User: Which surface of this gammaproteobacterial HNH endonuclease does my 80-residue minibinder cover?

Target: MINEPTTQKIKRPTSKKTLNELREIATSQTSEKLELKEKLQVIQYRSEAIKIYTKKRSKGYCEGCNEPAPFNTKSGPYLEVHHLTRLADGGADTPENVIALCPTCHRRVHYSTDKNTYNLTLINKAKDIEIKLQHTLDN

Starting binder: QKSEEEKRREFMEMMREALPLFMELMGENERNPRMAEDAAEIAGEYYQEMEERGYSPEQMRNILPYLLLEVVEEWRRRNQ

Structure prediction before any mutation:
């Protein structure tokens, strides 16, 4: 159950969608003819899709440190989604470019003195996670 | 004919106008009355970073929706 804000219309895919459905939403094409407002709506929707995907993939564990999420919320275990290469830098909303992190790991990758080295390790972890997931999904 | 400073000012004005809409789309629009000022400060920091990395104002305009996403996510991290 997702506890929606009292203000209207945060558009997001339902959490009932499968991992494959969520990745298709997140990687969908955006028409270049769209006005800025419409582009923002598409980008926001894709952003929600990849966040839901990543949290579902993680099964409640931080994918950086492998510890359980520090607490639960009404929408499930609390984890934060990190883009390994920022979308502004040419990264993509793809499964291989996202990782679910606890708040400590997430702040480490953004603010620590070893953040760049740590991000490289996370890139490798995300690749391995996706390889293992493909074996499961190919059943 | 627009100078680089004039282009920078126009980009920042566009960011400032678009950011409240983007934050509303992401569900943040009613939570913090100083939200626009906080977010504009973060946007300025990202603009400076991208400019130092060699992005032109026109290149930054092309990636504006993604910059807005980065600003909102950073605002959330700072306010959690």
């Amino acid at each position: 159950m997702i506890n929606e804000p009292t203000t209207q219309k945060i558009k997001r895919p339902t959490s009932k969608k499968t991992l494959n459905e969520l990745r298709e939403i997140a990687t969908s094409q955006t028409s270049e003819k769209l006005e800025l407002k419409e582009k923002l709506q598409v980008i926001q929707y894709r952003s929600e899709a990849i966040k839901i995907y990543t949290k579902k993939r993680s099964k409640g564990y931080c994918e950086g440190c492998n510890e359980p999420a520090p607490f639960n919320t009404k929408s499930g275990p609390y984890l934060e989604v990190h883009h390994l290469t920022r979308l502004a830098d040419g990264g993509a909303d793809t499964p291989e470019n996202v990782i679910a992190l606890c708040p400590t790991c997430h702040r480490r990758v953004h603010y620590s003195t070893d953040k760049n080295t740590y991000n490289l390790t996370l890139i490798n972890k995300a690749k391995d996670i996706e390889i293992k997931l493909q074996h499961t999904l190919d059943n | 004919q627009k100078s680089e400073e004039e282009k920078r000012r126009e980009f920042m004005e566009m960011m400032r106008e678009a950011l409240p809409l983007f934050m509303e789309l992401m569900g943040e629009n009613e939570r913090n009355p100083r939200m626009a000022e906080d977010a504009a400060e973060i946007a300025g920091e990202y603009y400076q970073e991208m400019e130092e990395r060699g992005y032109s104002p026109e290149q930054m305009r092309n990636i504006l929706p993604y910059l807005l996403l980065e600003v909102v996510e950073e605002w959330r991290r700072r306010n959690q």

Model: Binder helices 1 and 3 cover a target helix bearing Leu36, Leu40 and Ile43, while helices 2 and 3 meet the target loop from Arg86 to Asp89. All structures and binding effects here are computed, not measured, and may be mistaken.

User: Does the binder mutation Tyr46→Arg improve predicted affinity?

Model: No, it holds about steady, and the baseline stays. This helix 2 tyrosine only grazes target Arg86, and arginine finds no lasting partner. Other shifts may cancel out: binder Met50 replaces Tyr66 against target Ala88, and binder Glu70 trades packing for a salt bridge with target Arg86.

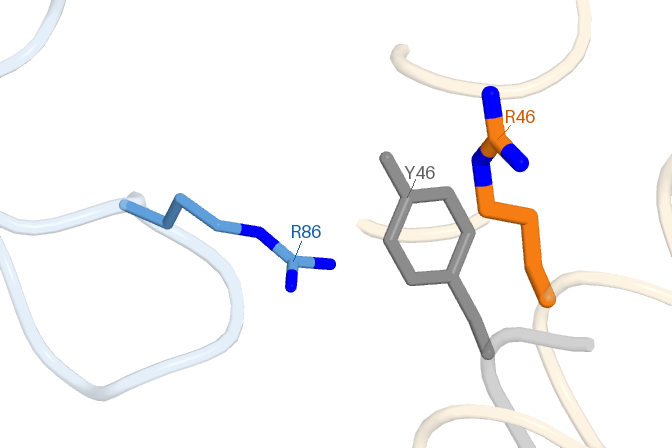
Tyr46→Arg near target Arg86, with the old side chain gray, the new one orange and target residues blue. These views use one predicted model apiece and draw its polar contacts as dashes; the text counts only contacts that most of the models share.

User: Is Leu69→Ala expected to bind less or more avidly?

Model: Far less avidly. Leu69, on helix 3, only brushes target Ile43, Ser47 and Leu87, yet the candidate has no reliable placement. The leucine's bulk may matter more than those contacts suggest.

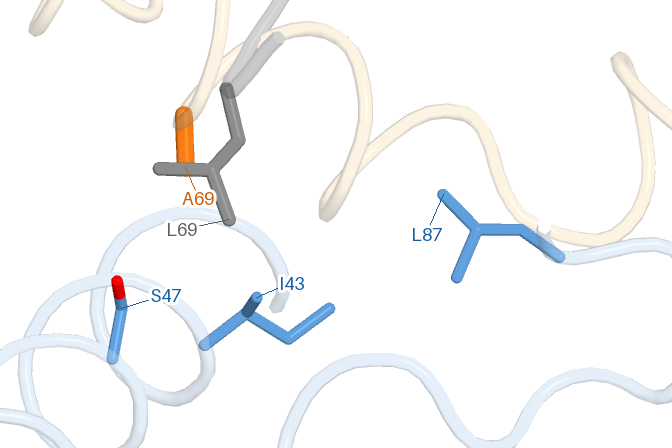
Leu69→Ala with target Ile43, Ser47 and Leu87.

User: Does Arg53→Ser strengthen or weaken the modelled complex?

Model: It weakens it greatly, leaving the docking uncertain. Arg53, on helix 2, forms a salt bridge with target Asp89, which probably outweighs any repulsion from target Arg86 nearby.

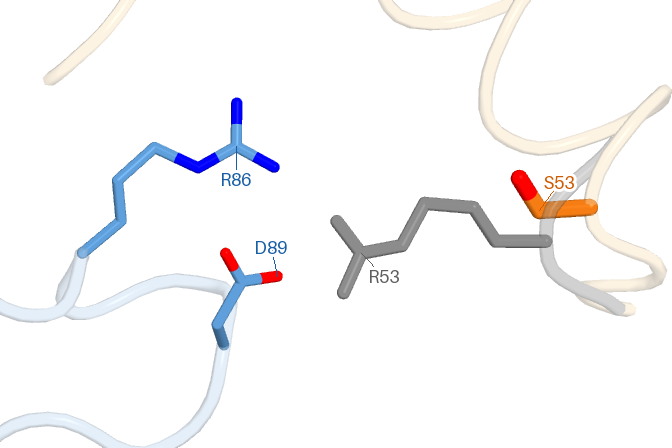
Arg53→Ser overlaid on the earlier pose, with target Arg86 and Asp89.

User: Weaker or stronger in prediction: the binder with Leu68→Ala?

Model: Stronger, and it becomes the baseline. This helix 3 position gives up its contact with target Leu40, but binder Phe22 gains target Ile43 and Gln44. Less bulk may let helix 1 settle closer.

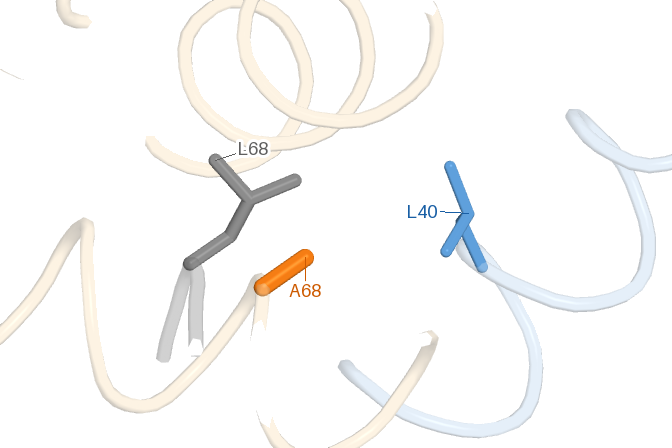
Leu68→Ala beside target Leu40.

User: Is adding Gly27→Val predicted to gain or lose affinity?

Model: To lose a great deal, with no clear binding mode. This loop glycine's faint contact with target Ile10 doesn't explain that; perhaps the turn needs backbone angles that valine resists.

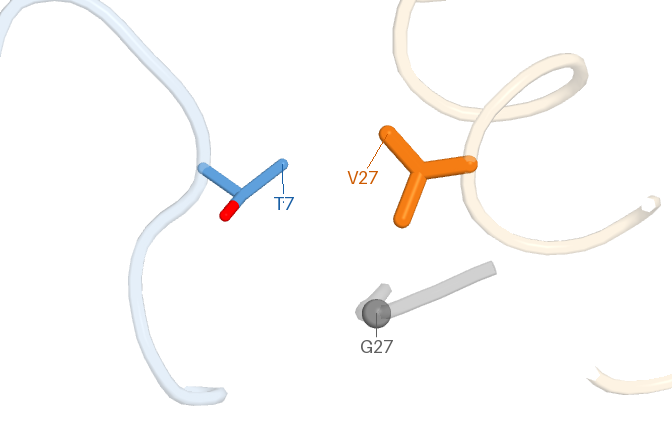
Gly27→Val overlaid on the earlier pose, with target Thr7.

User: Is Tyr66→Pro computed to be a weaker or stronger partner?

Model: Much weaker, it appears. Tyr66 rests against target Ile43 and Leu87. Proline removes the ring and may distort helix 3, which could explain the uncertain docking.

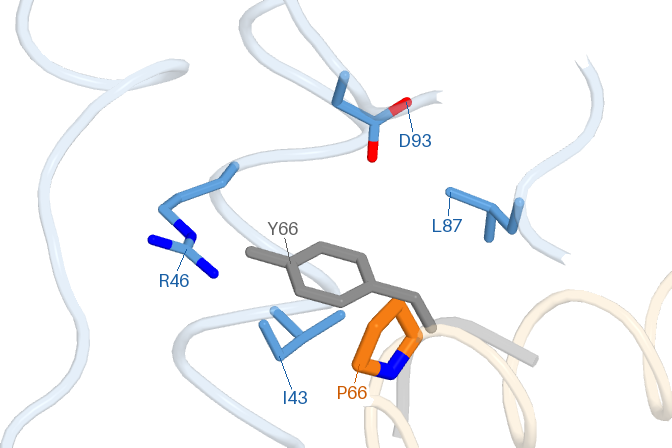
Tyr66→Pro with target Ile43, Arg46, Leu87 and Asp93.

User: Does Leu69→Thr improve predicted affinity?

Model: No, it drops sharply, and no dependable complex emerges. Leucine lightly touches target Ile43 and Ser47; threonine is shorter, more polar and less suited to a helix, any of which could contribute.

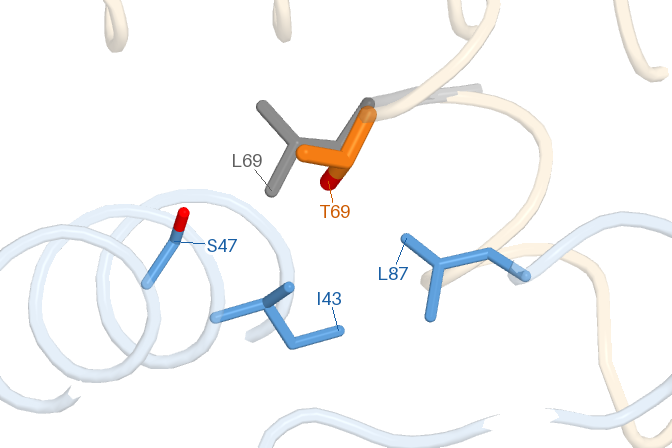
Leu69→Thr overlaid on the earlier pose, with target Ile43, Ser47 and Leu87.

User: Should I expect Glu49→Phe to bind less or more avidly?

Model: Far less avidly, by prediction. Glu49, on helix 2, forms a salt bridge with target Arg86. An uncharged ring cannot replace it, plausibly why the placement becomes doubtful.

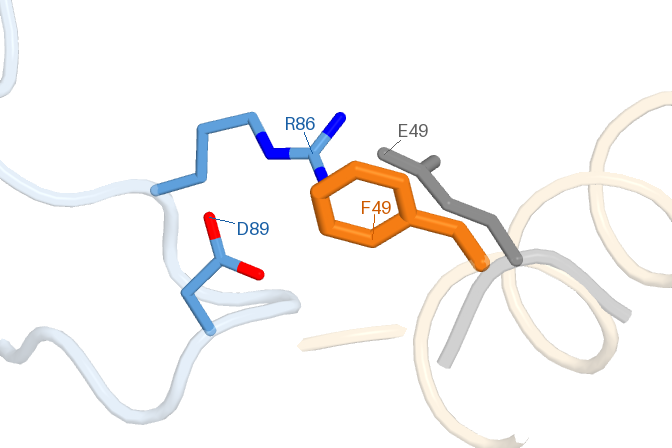
Glu49→Phe overlaid on the earlier pose, with target Arg86 and Asp89.

User: Does Tyr66→Asp strengthen or weaken the modelled complex?

Model: It strengthens it, joining Ala68 in the baseline. Aspartate lets go of target Leu87, keeps Ile43 and adds a salt bridge to target Arg46, the likely source of the gain. Binder Ile63 now covers target Leu87 and binder Arg53 presses against target Asp89, though binder Leu21 leaves target Lys37.

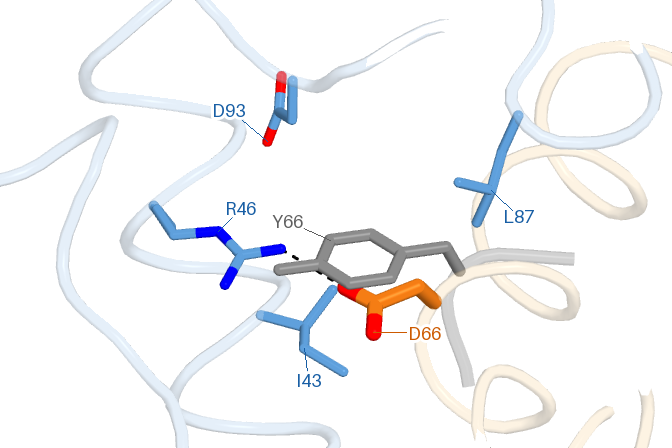
Tyr66→Asp with target Ile43, Arg46, Leu87 and Asp93.

User: Weaker or stronger in prediction: the binder with Leu25→Tyr?

Model: Weaker. Leu25, on helix 1, lies against target Leu40 and Gln41. Tyrosine hydrogen-bonds to that glutamine and reaches target Gln44 but abandons Leu40, while binder Arg53 loses its packing against target Asp89. The polar gain apparently doesn't repay those losses.

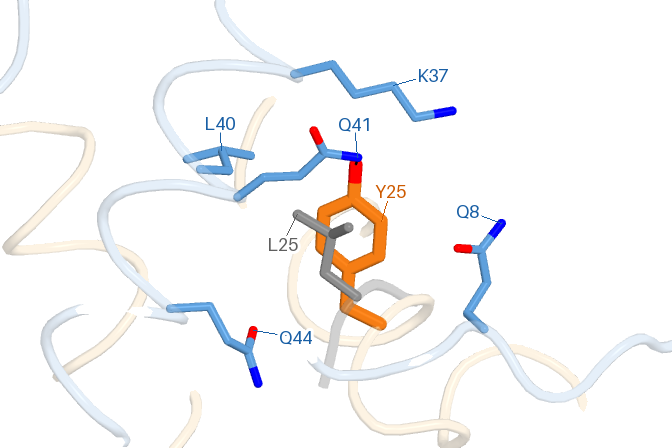
Leu25→Tyr with target Leu40, Gln41 and Gln44.

User: Is Glu70→Arg predicted to gain or lose affinity?

Model: To lose heavily, with no settled arrangement. Glu70, on helix 3, nestles against target Arg86 and Leu87 and hydrogen-bonds to the target backbone at Leu87 and Ala88. Arginine cannot accept such bonds, and its charge probably repels target Arg86.

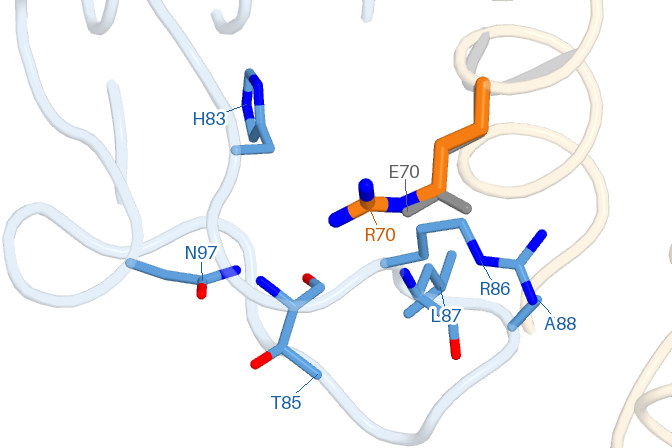
Glu70→Arg overlaid on the earlier pose, with target Arg86, Leu87 and Ala88.

User: Is Tyr46→Asn computed to be a weaker or stronger partner?

Model: Much weaker, it appears. In this baseline Tyr46 leans on target Ala88. Asparagine instead hydrogen-bonds to target Arg86, and binder Asp66 loses its bridge to target Arg46. Since arginine is tolerated in the starting binder, size may count for more than aromaticity.

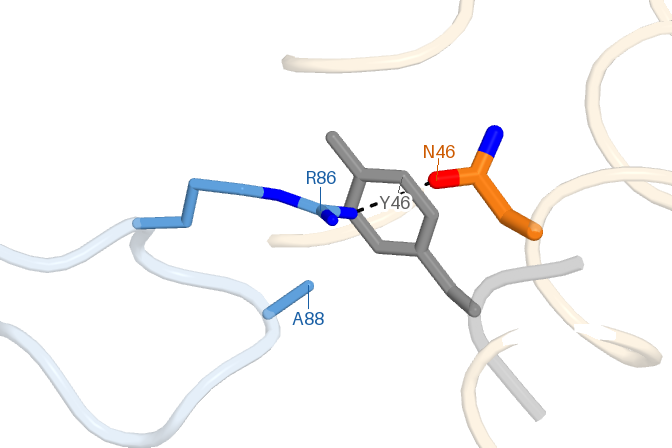
Tyr46→Asn with target Arg86 and Ala88.

User: Does Pro65→Trp improve predicted affinity?

Model: No, it falls steeply, and the docking becomes unclear. Pro65, early in helix 3, skims target Leu36, Lys39, Leu40 and Ile43. There is probably no room for tryptophan.

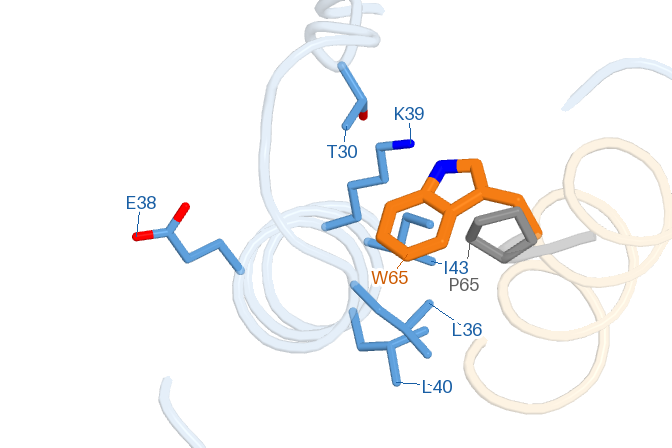
Pro65→Trp overlaid on the earlier pose, with target Leu36, Lys39, Leu40 and Ile43.

User: Is Leu25→Glu expected to bind less or more avidly?

Model: Far less avidly, without a trustworthy placement. Leucine covers target Leu40 and Gln41, and burying a charge there is probably costly. As with tyrosine, the inference is that target Leu40 prefers an aliphatic neighbor here.

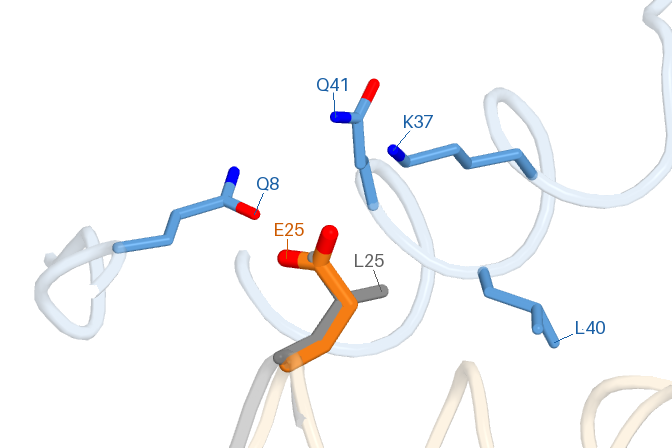
Leu25→Glu overlaid on the earlier pose, with target Lys37, Leu40 and Gln41.

User: Does Asp66→Gln strengthen or weaken the modelled complex?

Model: It weakens it severely, leaving its geometry in doubt. Aspartate touches target Ile43 and pairs with target Arg46. Glutamine offers neither that charge nor tyrosine's broad ring, so polarity alone seems insufficient.

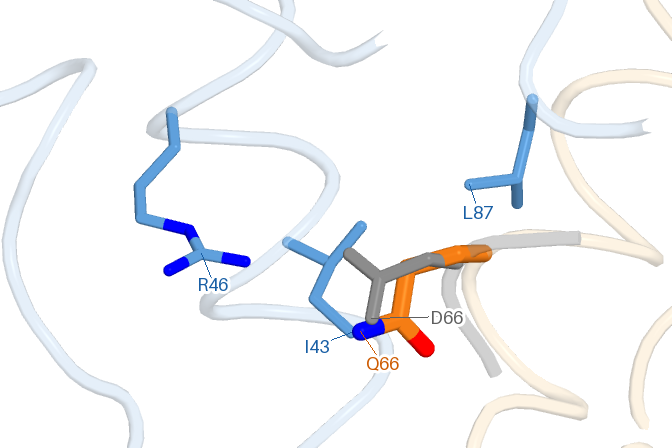
Asp66→Gln with target Ile43, Arg46 and Leu87.

User: Weaker or stronger in prediction: the binder with Phe22→Leu?

Model: Much stronger, so it enters the baseline. This helix 1 position keeps target Leu40 and releases Ile43 and Gln44. Meanwhile binder Ala18 gains target Leu40, and binder Leu25 gains target Gln44. The smaller side chain may let the whole helix fit more evenly.

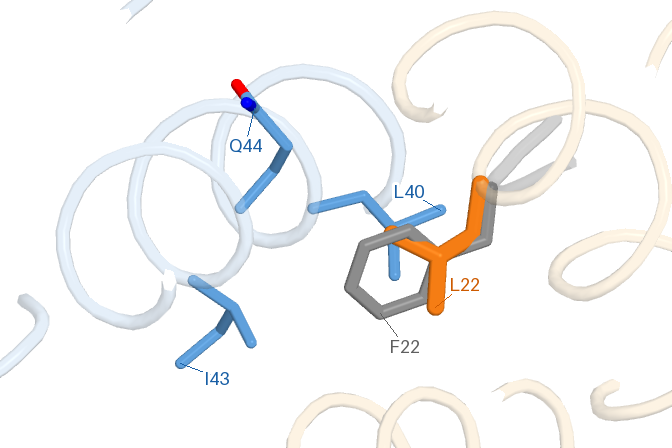
Phe22→Leu with target Leu40, Ile43 and Gln44.

User: Is Leu67→Gly predicted to gain or lose affinity?

Model: To lose a lot, with no convincing complex. Leu67 makes a hydrophobic contact with target Leu87. Glycine removes that side chain and probably loosens helix 3.

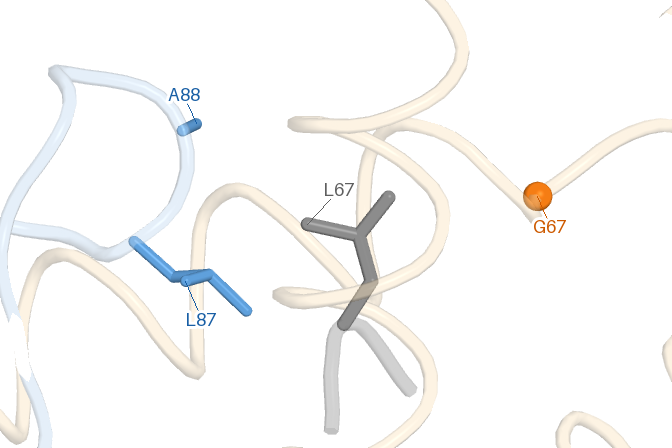
Leu67→Gly overlaid on the earlier pose, with target Leu87 and Ala88.

User: Is Glu17→Met computed to be a weaker or stronger partner?

Model: Much weaker, it appears, with uncertain docking. Glu17, on helix 1, sits against target Leu36, which should suit methionine too, so the contacts don't explain this.

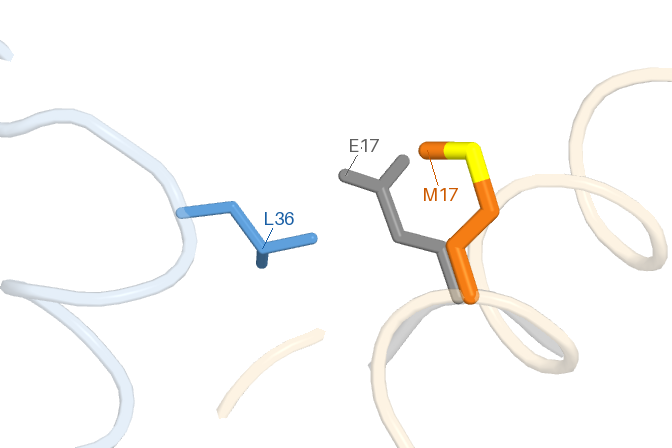
Glu17→Met overlaid on the earlier pose, with target Leu36.

User: Does Leu69→Asn improve predicted affinity?

Model: No, it plunges, and the candidate cannot be placed reliably. Leu69 now fits against target Ile43 and Ser47. Together with alanine and threonine, asparagine suggests that this position needs a sizeable hydrophobic side chain.

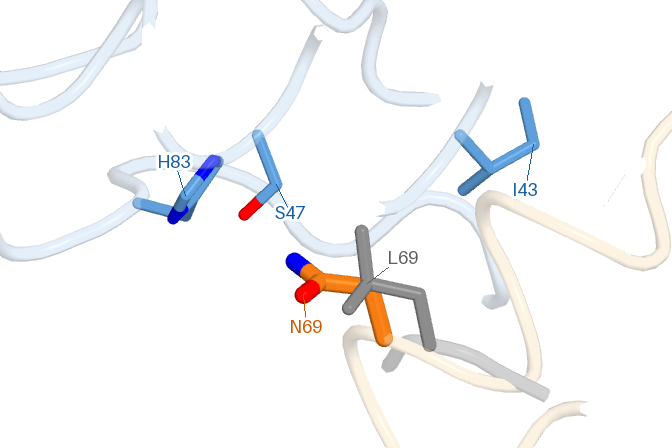
Leu69→Asn overlaid on the earlier pose, with target Ile43, Ser47 and His83.

User: Which design comes out best overall?

Model: The binder with Phe22→Leu + Tyr66→Asp + Leu68→Ala, predicted to bind far better than the start, with a confidently modelled interface.

Final binder: QKSEEEKRREFMEMMREALPLLMELMGENERNPRMAEDAAEIAGEYYQEMEERGYSPEQMRNILPDLALEVVEEWRRRNQ

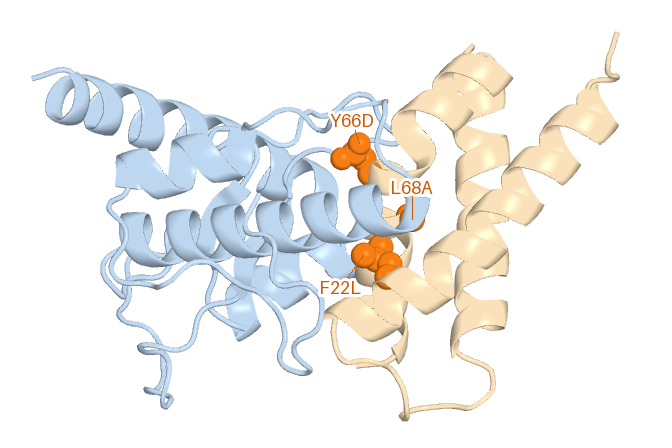
The final complex, with the target pale blue, the binder pale orange and the mutated side chains as orange spheres.

User: What does this target want from a binder?

Model: Along the target helix, the predictions favor compact aliphatic side chains: binder Ala18, Leu21, Leu22 and Leu25 around target Leu40, and binder Leu69 against target Ile43. Bulk needs careful placement, since leucine beats phenylalanine at binder position 22 and alanine beats leucine at 68.

At the target loop, they favor binder Leu67 against target Leu87, a large residue at binder position 46, and binder Glu70 accepting backbone hydrogen bonds. They also favor complementary charges, with binder Glu49, Arg53 and Asp66 facing target Arg86, Asp89 and Arg46, respectively.

They disfavor breaking those pairs, shrinking binder Leu69, placing glutamate or tyrosine at 25, or crowding 65. Proline at 66, glycine at 67 and valine at 27 are also worth avoiding, possibly for the sake of the binder's backbone, as is methionine at 17, for reasons that remain unclear.